Client: The target is dihydroorotate dehydrogenase from Alphaproteobacteria.

Target sequence: MRIEKLAGFVASQAPANAPVYKICDAALWREAEAAGRFTGAEIDIKDGYIHFSTATQAKETARRHFNGREGLVFVAIDTSKLNMVWEPSRGGDLFPHLYDALPVETAISITPMHPDADGTPVPVGGFPAS

Starting minibinder: QLSEAERIFRAALRRIRELLRQGDYDPREVRKAIHRGKKGLFREMREAESPEEYREVERFIRMLLAILFRVPPSEDEYP

Predicted structure:
Amino acid sequence: MRIEKLAGFVASQAPANAPVYKICDAALWREAEAAGRFTGAEIDIKDGYIHFSTATQAKETARRHFNGREGLVFVAIDTSKLNMVWEPSRGGDLFPHLYDALPVETAISITPMHPDADGTPVPVGGFPAS
Amino acid sequence: QLSEAERIFRAALRRIRELLRQGDYDPREVRKAIHRGKKGLFREMREAESPEEYREVERFIRMLLAILFRVPPSEDEYP
């Protein structure tokens, strides 16, 4: 693969407009609120960037990685002032990643989650529409 | 003289090229090299002190992202 041929390709563009979502321990988010910034859950720290989901990705993320878990919050994030990077991952789809600490004031809403009958955590009021 | 951003980029690219020379390379290792390089480059971008420095770092980030689009994507991987 020739690296020079790749230099003109622009792939960092965010899909326009919609919030992105973080699923994490409520206790961890409360710590972030006290600090003014969220530096990441364990996997975010390990990978070197904060993982998020779109509205349409969030349910599958909850099912795959948070099955049966209590004590979670679903945090909607306004990305308008963030340098969000959209990168290919699960299924070849683009996922939102942040290579910085997340200012807590970007949170639009913080919603408790509870497992449904299949064990999938669901935010109170349901997952947002696509 | 090489900037820190260029050193980070060259190290990432060297590792990627090494991995790609393997006949049946592991795409996970290529993705890891890309993400590690980008982590360092985003740090450099936040620390940039001039528009020229910022654009240089941005160019390197875009090059690594372009490579990421050509590597087989992860089958799973986001808590």
């Amino acid at each position: 693969m020739r690296i020079e041929k790749l230099a003109g390709f622009v792939a960092s563009q965010a899909p326009a407009n919609a919030p992105v979502y973080k699923i994490c321990d409520a206790a961890l988010w409360r710590e972030a609120e006290a600090a003014g910034r969220f530096t990441g859950a364990e996997i975010d720290i390990k990978d070197g960037y904060i993982h998020f989901s779109t509205a349409t990705q969030a349910k599958e993320t909850a099912r795959r990685h948070f099955n049966g878990r209590e004590g979670l919050v679903f945090v909607a994030i306004d990305t308008s002032k963030l340098n969000m990077v959209w990168e290919p991952s699960r299924g070849g789809d683009l996922f939102p990643h942040l290579y910085d600490a997340l200012p807590v004031e970007t949170a639009i809403s913080i919603t408790p989650m509870h497992p449904d009958a299949d064990g999938t955590p669901v935010p109170v009021g349901g997952f947002p529409a696509s | 003289q090489l900037s820190e951003a260029e050193r980070i980029f060259r190290a990432a690219l060297r590792r990627i090229r090494e991995l790609l020379r393997q006949g049946d390379y592991d795409p996970r290792e290529v993705r890891k090299a890309i993400h590690r390089g980008k982590k360092g480059l985003f740090r450099e971008m936040r620390e940039a002190e001039s528009p020229e420095e910022y654009r240089e770092v941005e160019r390197f980030i875009r090059m690594l992202l372009a490579i990421l689009f050509r590597v087989p994507p992860s089958e799973d991987e986001y808590p």

Consultant: All structures and binding outcomes here are computed, not measured.

Client: What does tyrosine in place of the binder's Phe69 do? This helix 3 residue packs against target Pro88 and Leu94.

Consultant: Predicted binding is about the same, so the starting design remains the current lead. Tyrosine keeps Pro88 but loses Leu94, and the binder shifts, trading contacts in ways that may cancel out.

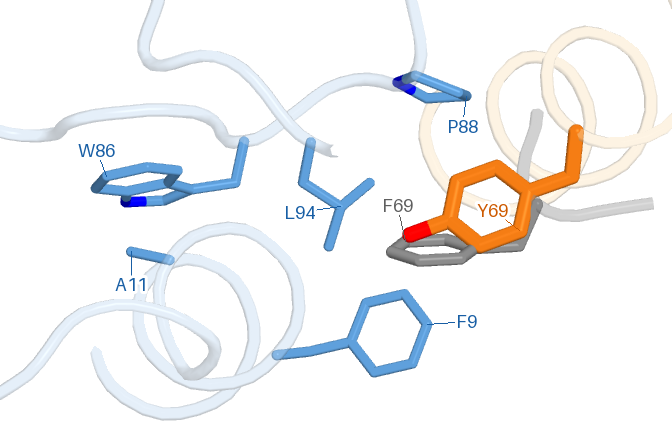
Tyrosine (orange) in place of Phe69 (gray), with target residues including Pro88 and Leu94 in blue. Each close-up shows one of several predicted models, with close polar atoms joined by dashes; the text follows the consensus of the predictions, so the two can differ.

Client: And alanine in place of Pro73, a loop residue resting on target Gly92?

Consultant: This design is superior by the score and becomes the current lead. Alanine touches target Ser89, and binder Glu75 takes over from Asp76 in a salt bridge to target Arg64. Removing proline's rigid ring may let the loop settle more comfortably.

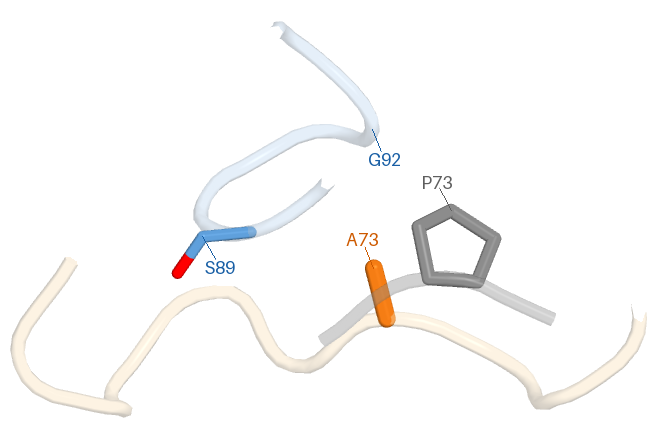
Alanine in place of Pro73, with target Ser89 and Gly92.

Client: Lys38, in helix 2, forms a salt bridge with target Glu87 and packs against Tyr99. What about arginine in its place?

Consultant: Predicted binding is much weaker, and no reliable pose emerges. The charge is preserved, so perhaps arginine's broader tip fits poorly.

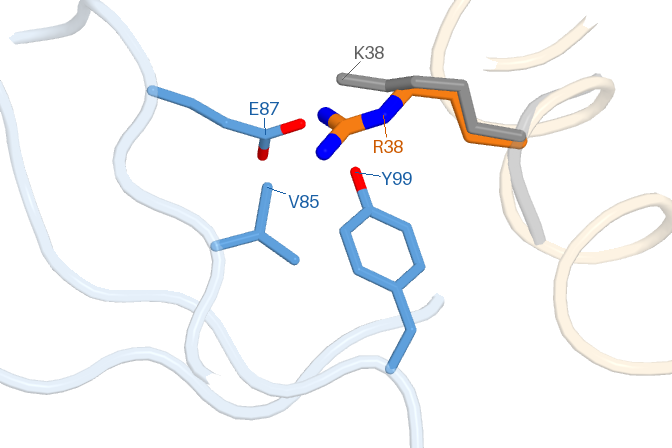
Arginine in place of Lys38, overlaid on the earlier pose, with target Glu87 and Tyr99.

Client: How about glutamine in place of the terminal Pro79? In the current lead, its backbone hydrogen-bonds to target His51 and His97, and it lies against Arg90 and Phe95.

Consultant: The design is far inferior by the score, and its placement is uncertain. Proline's ring probably holds the chain end in shape for those bonds.

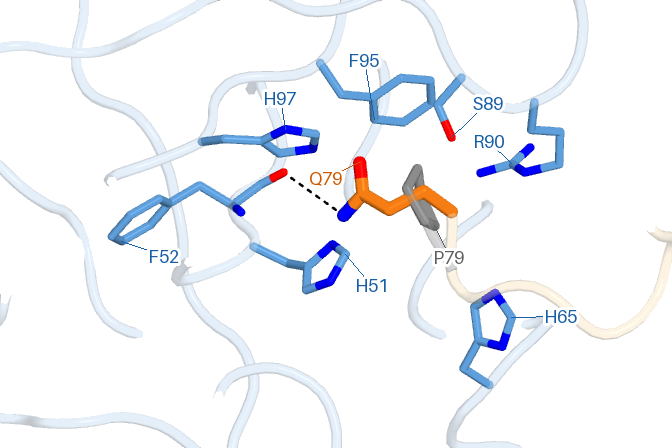
Glutamine in place of Pro79, with target His51, Arg90, Phe95 and His97.

Client: Take histidine in place of Phe42, which packs from helix 2 against target Val85 and Tyr99.

Consultant: Predicted binding is much stronger, making this the current lead. Histidine keeps Tyr99 and gives up Val85. A smaller, polar ring may suit the spot, though the contacts don't explain so large a gain.

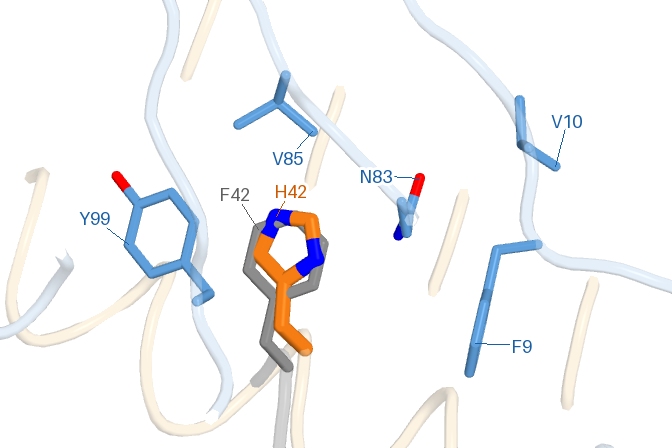
Histidine in place of Phe42, with target Asn83, Val85 and Tyr99.

Client: What about alanine in place of Val30, a helix 2 residue with no lasting target contact?

Consultant: It is superior by the score and is carried forward. Alanine makes no lasting contact either. It favors helices more than valine does, so it may steady the binder's fold.

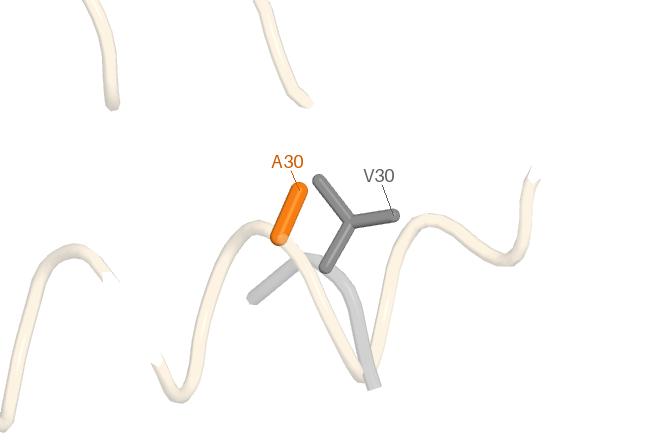
Alanine in place of Val30, with no target residue close enough to show.

Client: The loop's Tyr78 nestles among target Ile43, His51, Thr61, His65 and Phe66. What happens with phenylalanine in its place?

Consultant: Predicted binding weakens. Without the hydroxyl, the ring loses Thr61, and the binder shifts, breaking hydrogen bonds from its Arg31 and His35. The hydroxyl may help seat this design.

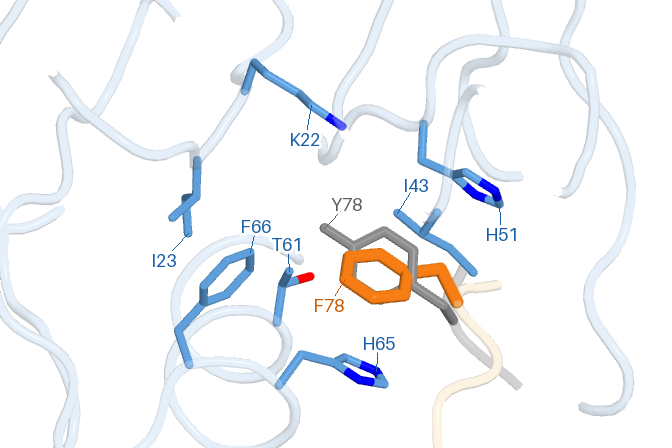
Phenylalanine in place of Tyr78, with target Ile43, His51, Thr61, His65 and Phe66.

Client: Suppose phenylalanine returns in place of His42, which touches target Tyr99?

Consultant: That is inferior by the score, so histidine stays. Phenylalanine adds target Phe9 and Val85, while binder Lys39 loses Tyr99. More hydrophobic contact need not mean a better fit.

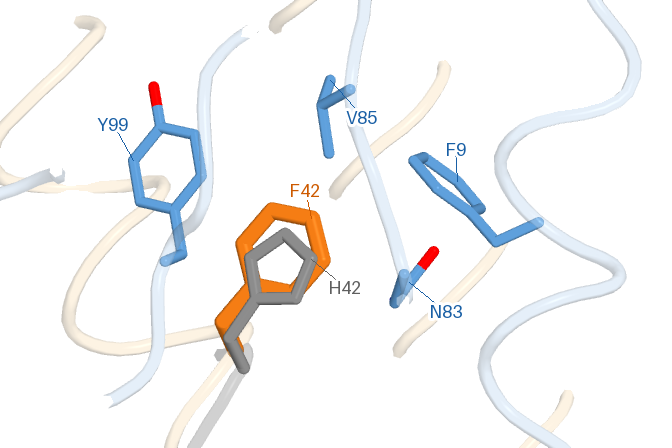
Phenylalanine in place of His42, with target Phe9, Val85 and Tyr99.

Client: How does a design fare with proline in place of Glu29, lysine in place of Met45 and phenylalanine in place of Tyr78? Glu29 has no lasting contact, Met45 grazes target Asn83, and Tyr78 fills its pocket.

Consultant: Predicted binding is far weaker, with no dependable pose. Proline could disturb helix 2, but the replacements come together, so none can be singled out.

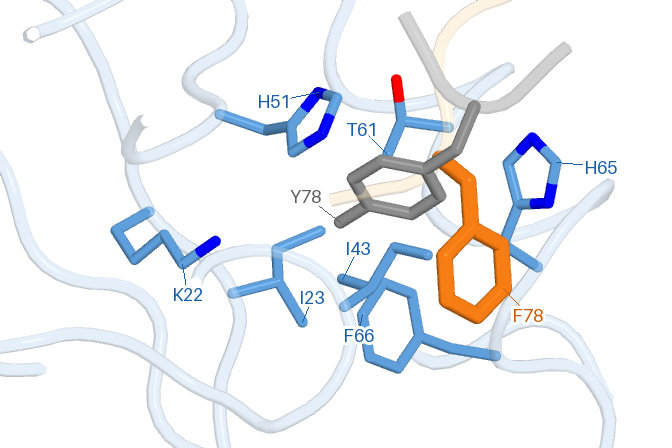
Phenylalanine in place of Tyr78, with target Ile43, His51, Thr61 and Phe66.

Client: Consider tyrosine in place of His35, with asparagine in place of both Leu65 and Glu75. His35 packs against target Tyr49 and hydrogen-bonds to Tyr99, Leu65 rests on Glu87, and Glu75 pairs with Arg64.

Consultant: By the score, it is greatly inferior. The pose moves, and tyrosine touches target Asp47 and Tyr49 without bonding to Tyr99. The asparagines only brush Pro88 and Arg64. Losing a hydrogen bond, nonpolar packing and a salt bridge could all contribute.

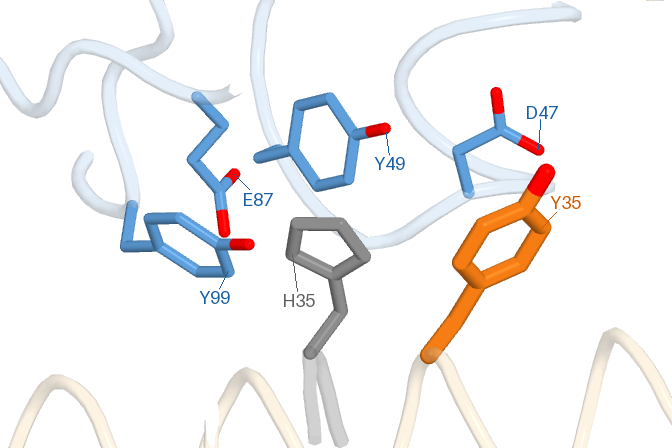
Tyrosine in place of His35, with target Asp47, Tyr49 and Tyr99.

Client: What about just serine in place of His35, leaving no ring by target Tyr49 and Tyr99?

Consultant: Predicted binding is much weaker. Serine bonds to the backbone of target Asp47 instead, and the binder shifts, breaking its Arg46 salt bridge to target Asp100. Histidine seems to offer the reach and shape to engage both tyrosines.

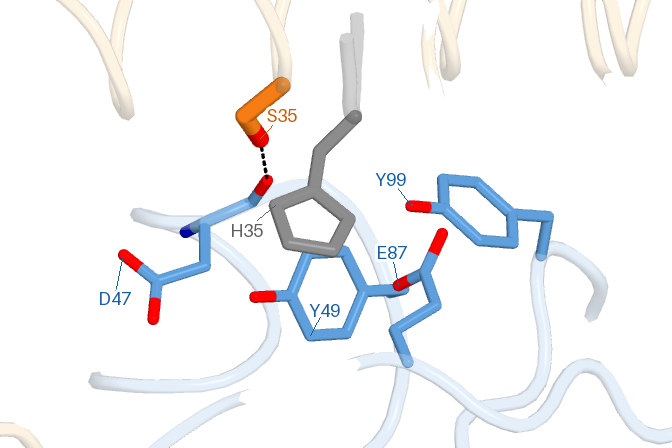
Serine in place of His35, with target Asp47, Tyr49 and Tyr99.

Client: And glutamine in place of Met45, the helix 2 residue grazing target Asn83?

Consultant: This design is far inferior by the score and cannot be placed with confidence. So faint a contact doesn't explain that. Methionine may support the binder's own packing, which would also fit the earlier design with lysine here.

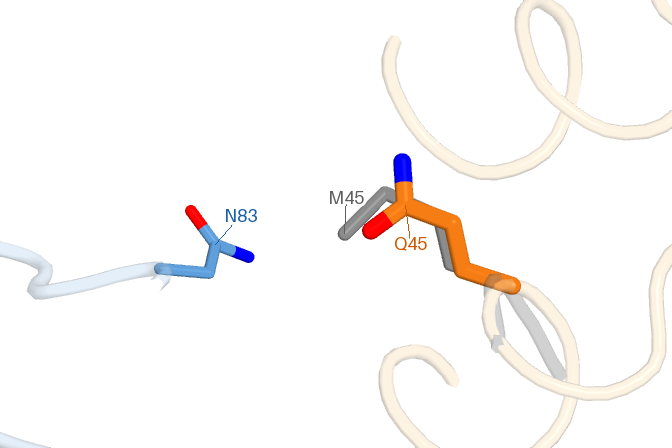
Glutamine in place of Met45, overlaid on the earlier pose, with target Asn83.

Client: What of methionine in place of Lys38, glutamate in place of Arg70 and alanine in place of Ser74? Lys38 engages target Glu87 and Tyr99, Arg70 has no lasting contact, and Ser74 skims Arg90.

Consultant: Predicted binding is stronger, and all three enter the current lead. Methionine keeps Tyr99 without the salt bridge, Glu70 and Ala74 make no steady contact, and binder His42 gains a hydrogen bond to target Asn83. Credit can't be divided, but a slender chain at 38 may matter more than charge.

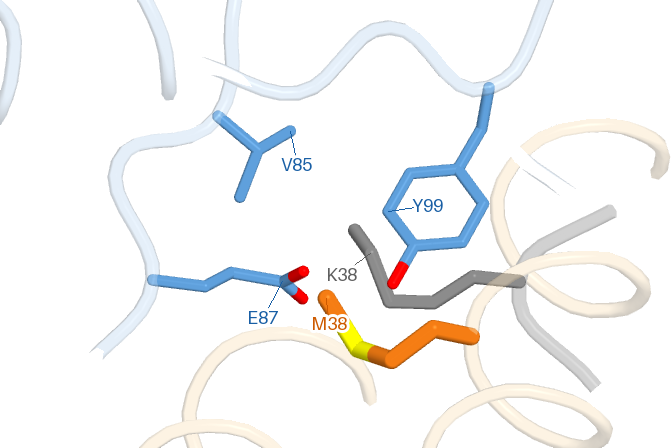
Methionine in place of Lys38, with target Val85, Glu87 and Tyr99.

Client: With His42 now meeting both target Asn83 and Tyr99, how does phenylalanine in its place do?

Consultant: The two are about level by the score, and histidine stays. Phenylalanine packs against target Leu6, Val85 and Tyr99, and binder Met45 and Glu58 also reach Leu6. Here that packing may offset the lost hydrogen bond.

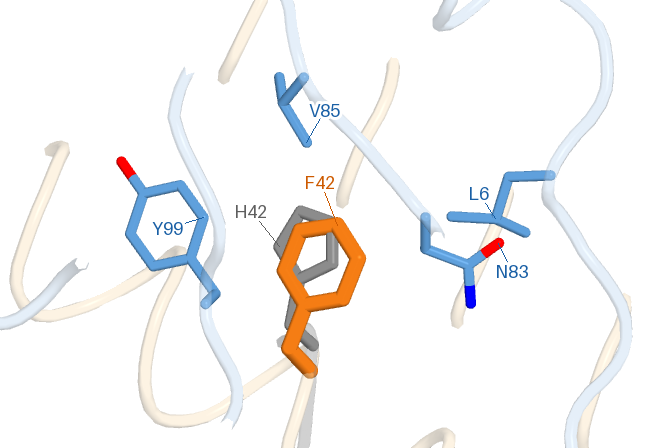
Phenylalanine in place of His42, with target Leu6, Asn83, Val85 and Tyr99.

Client: And phenylalanine in place of Tyr78, which now touches target Ile43, His51, His65 and Phe66?

Consultant: Predicted binding is essentially unchanged, and tyrosine is retained. The ring keeps those partners, though binder Pro79 loses its bond to target His51. Tyrosine already lacks the Thr61 contact in this lead, which may be why the hydroxyl matters less.

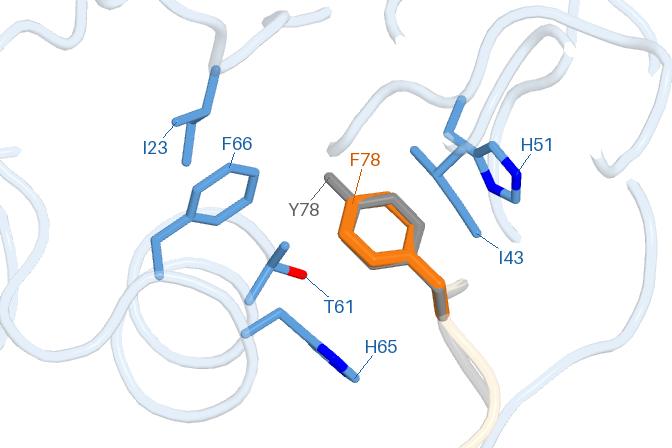
Phenylalanine in place of Tyr78, with target Ile43, His51, His65 and Phe66.

Client: What about proline in place of Ala11, which sits in helix 1 without steady target contact?

Consultant: It is comparable by the score, leaving the current lead as it is. Proline also stays off the target, though the binder's Pro79 again loses its His51 bond. Any strain may be tolerated because this helix lies outside the interface.

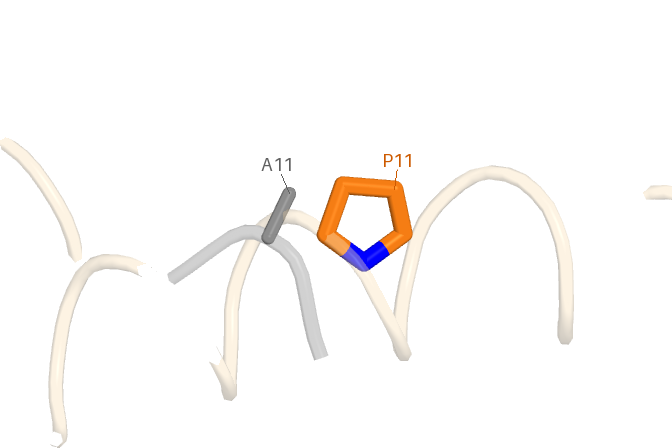
Proline in place of Ala11, with no target residue close enough to show.

Client: Take glutamine in place of Arg31, asparagine in place of Glu58 and isoleucine in place of Pro79. Arg31 and Glu58 hydrogen-bond to the backbones of target Pro88 and Phe9, respectively, and Pro79 bonds to His51 and His97.

Consultant: Predicted binding is far weaker, with no trustworthy pose. Shorter side chains may miss those backbones, and losing Pro79 was costly before, but the effects can't be separated.

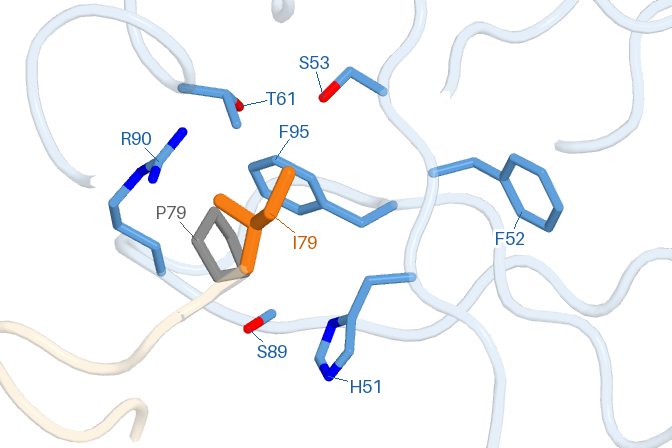
Isoleucine in place of Pro79, with target His51, Arg90 and Phe95.

Client: Which design is best overall?

Consultant: The one carrying Ala30, Met38, His42, Glu70, Ala73 and Ala74. It is far superior to the start by the score, with a confidently predicted interface.

Its sequence: QLSEAERIFRAALRRIRELLRQGDYDPREARKAIHRGMKGLHREMREAESPEEYREVERFIRMLLAILFEVPAAEDEYP

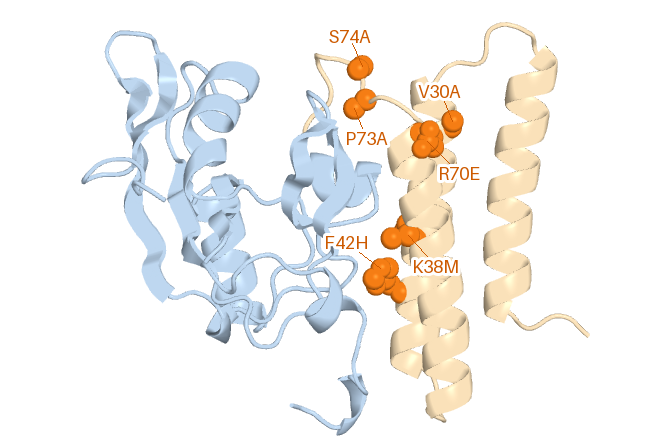
The final complex, with the target pale blue, the binder pale orange and side chains that differ from the start as orange spheres.

Client: So what does this target want from a binder?

Consultant: The predictions favor helix 2 gathered around target Tyr99, with histidine at 35, a slender chain such as methionine at 38, and histidine at 42, where phenylalanine keeps pace only in the best design. Binder Arg31 bonds to target Pro88 and Arg46 to Asp100. In helix 3, binder Leu65, Leu68 and Phe69 cover target Glu87, Pro88 and Leu94, while Glu58, Ile61 and Arg62 meet Phe9, though most of these are not tested singly.

At the binder's tail, the predictions favor alanine at 73, an aromatic ring at 78 for the target's pocket around His51 and Phe66, and proline at 79. Away from the interface, they prefer alanine at 30. They argue against arginine at 38, serine at 35, a polar replacement for Met45, and giving up Pro79.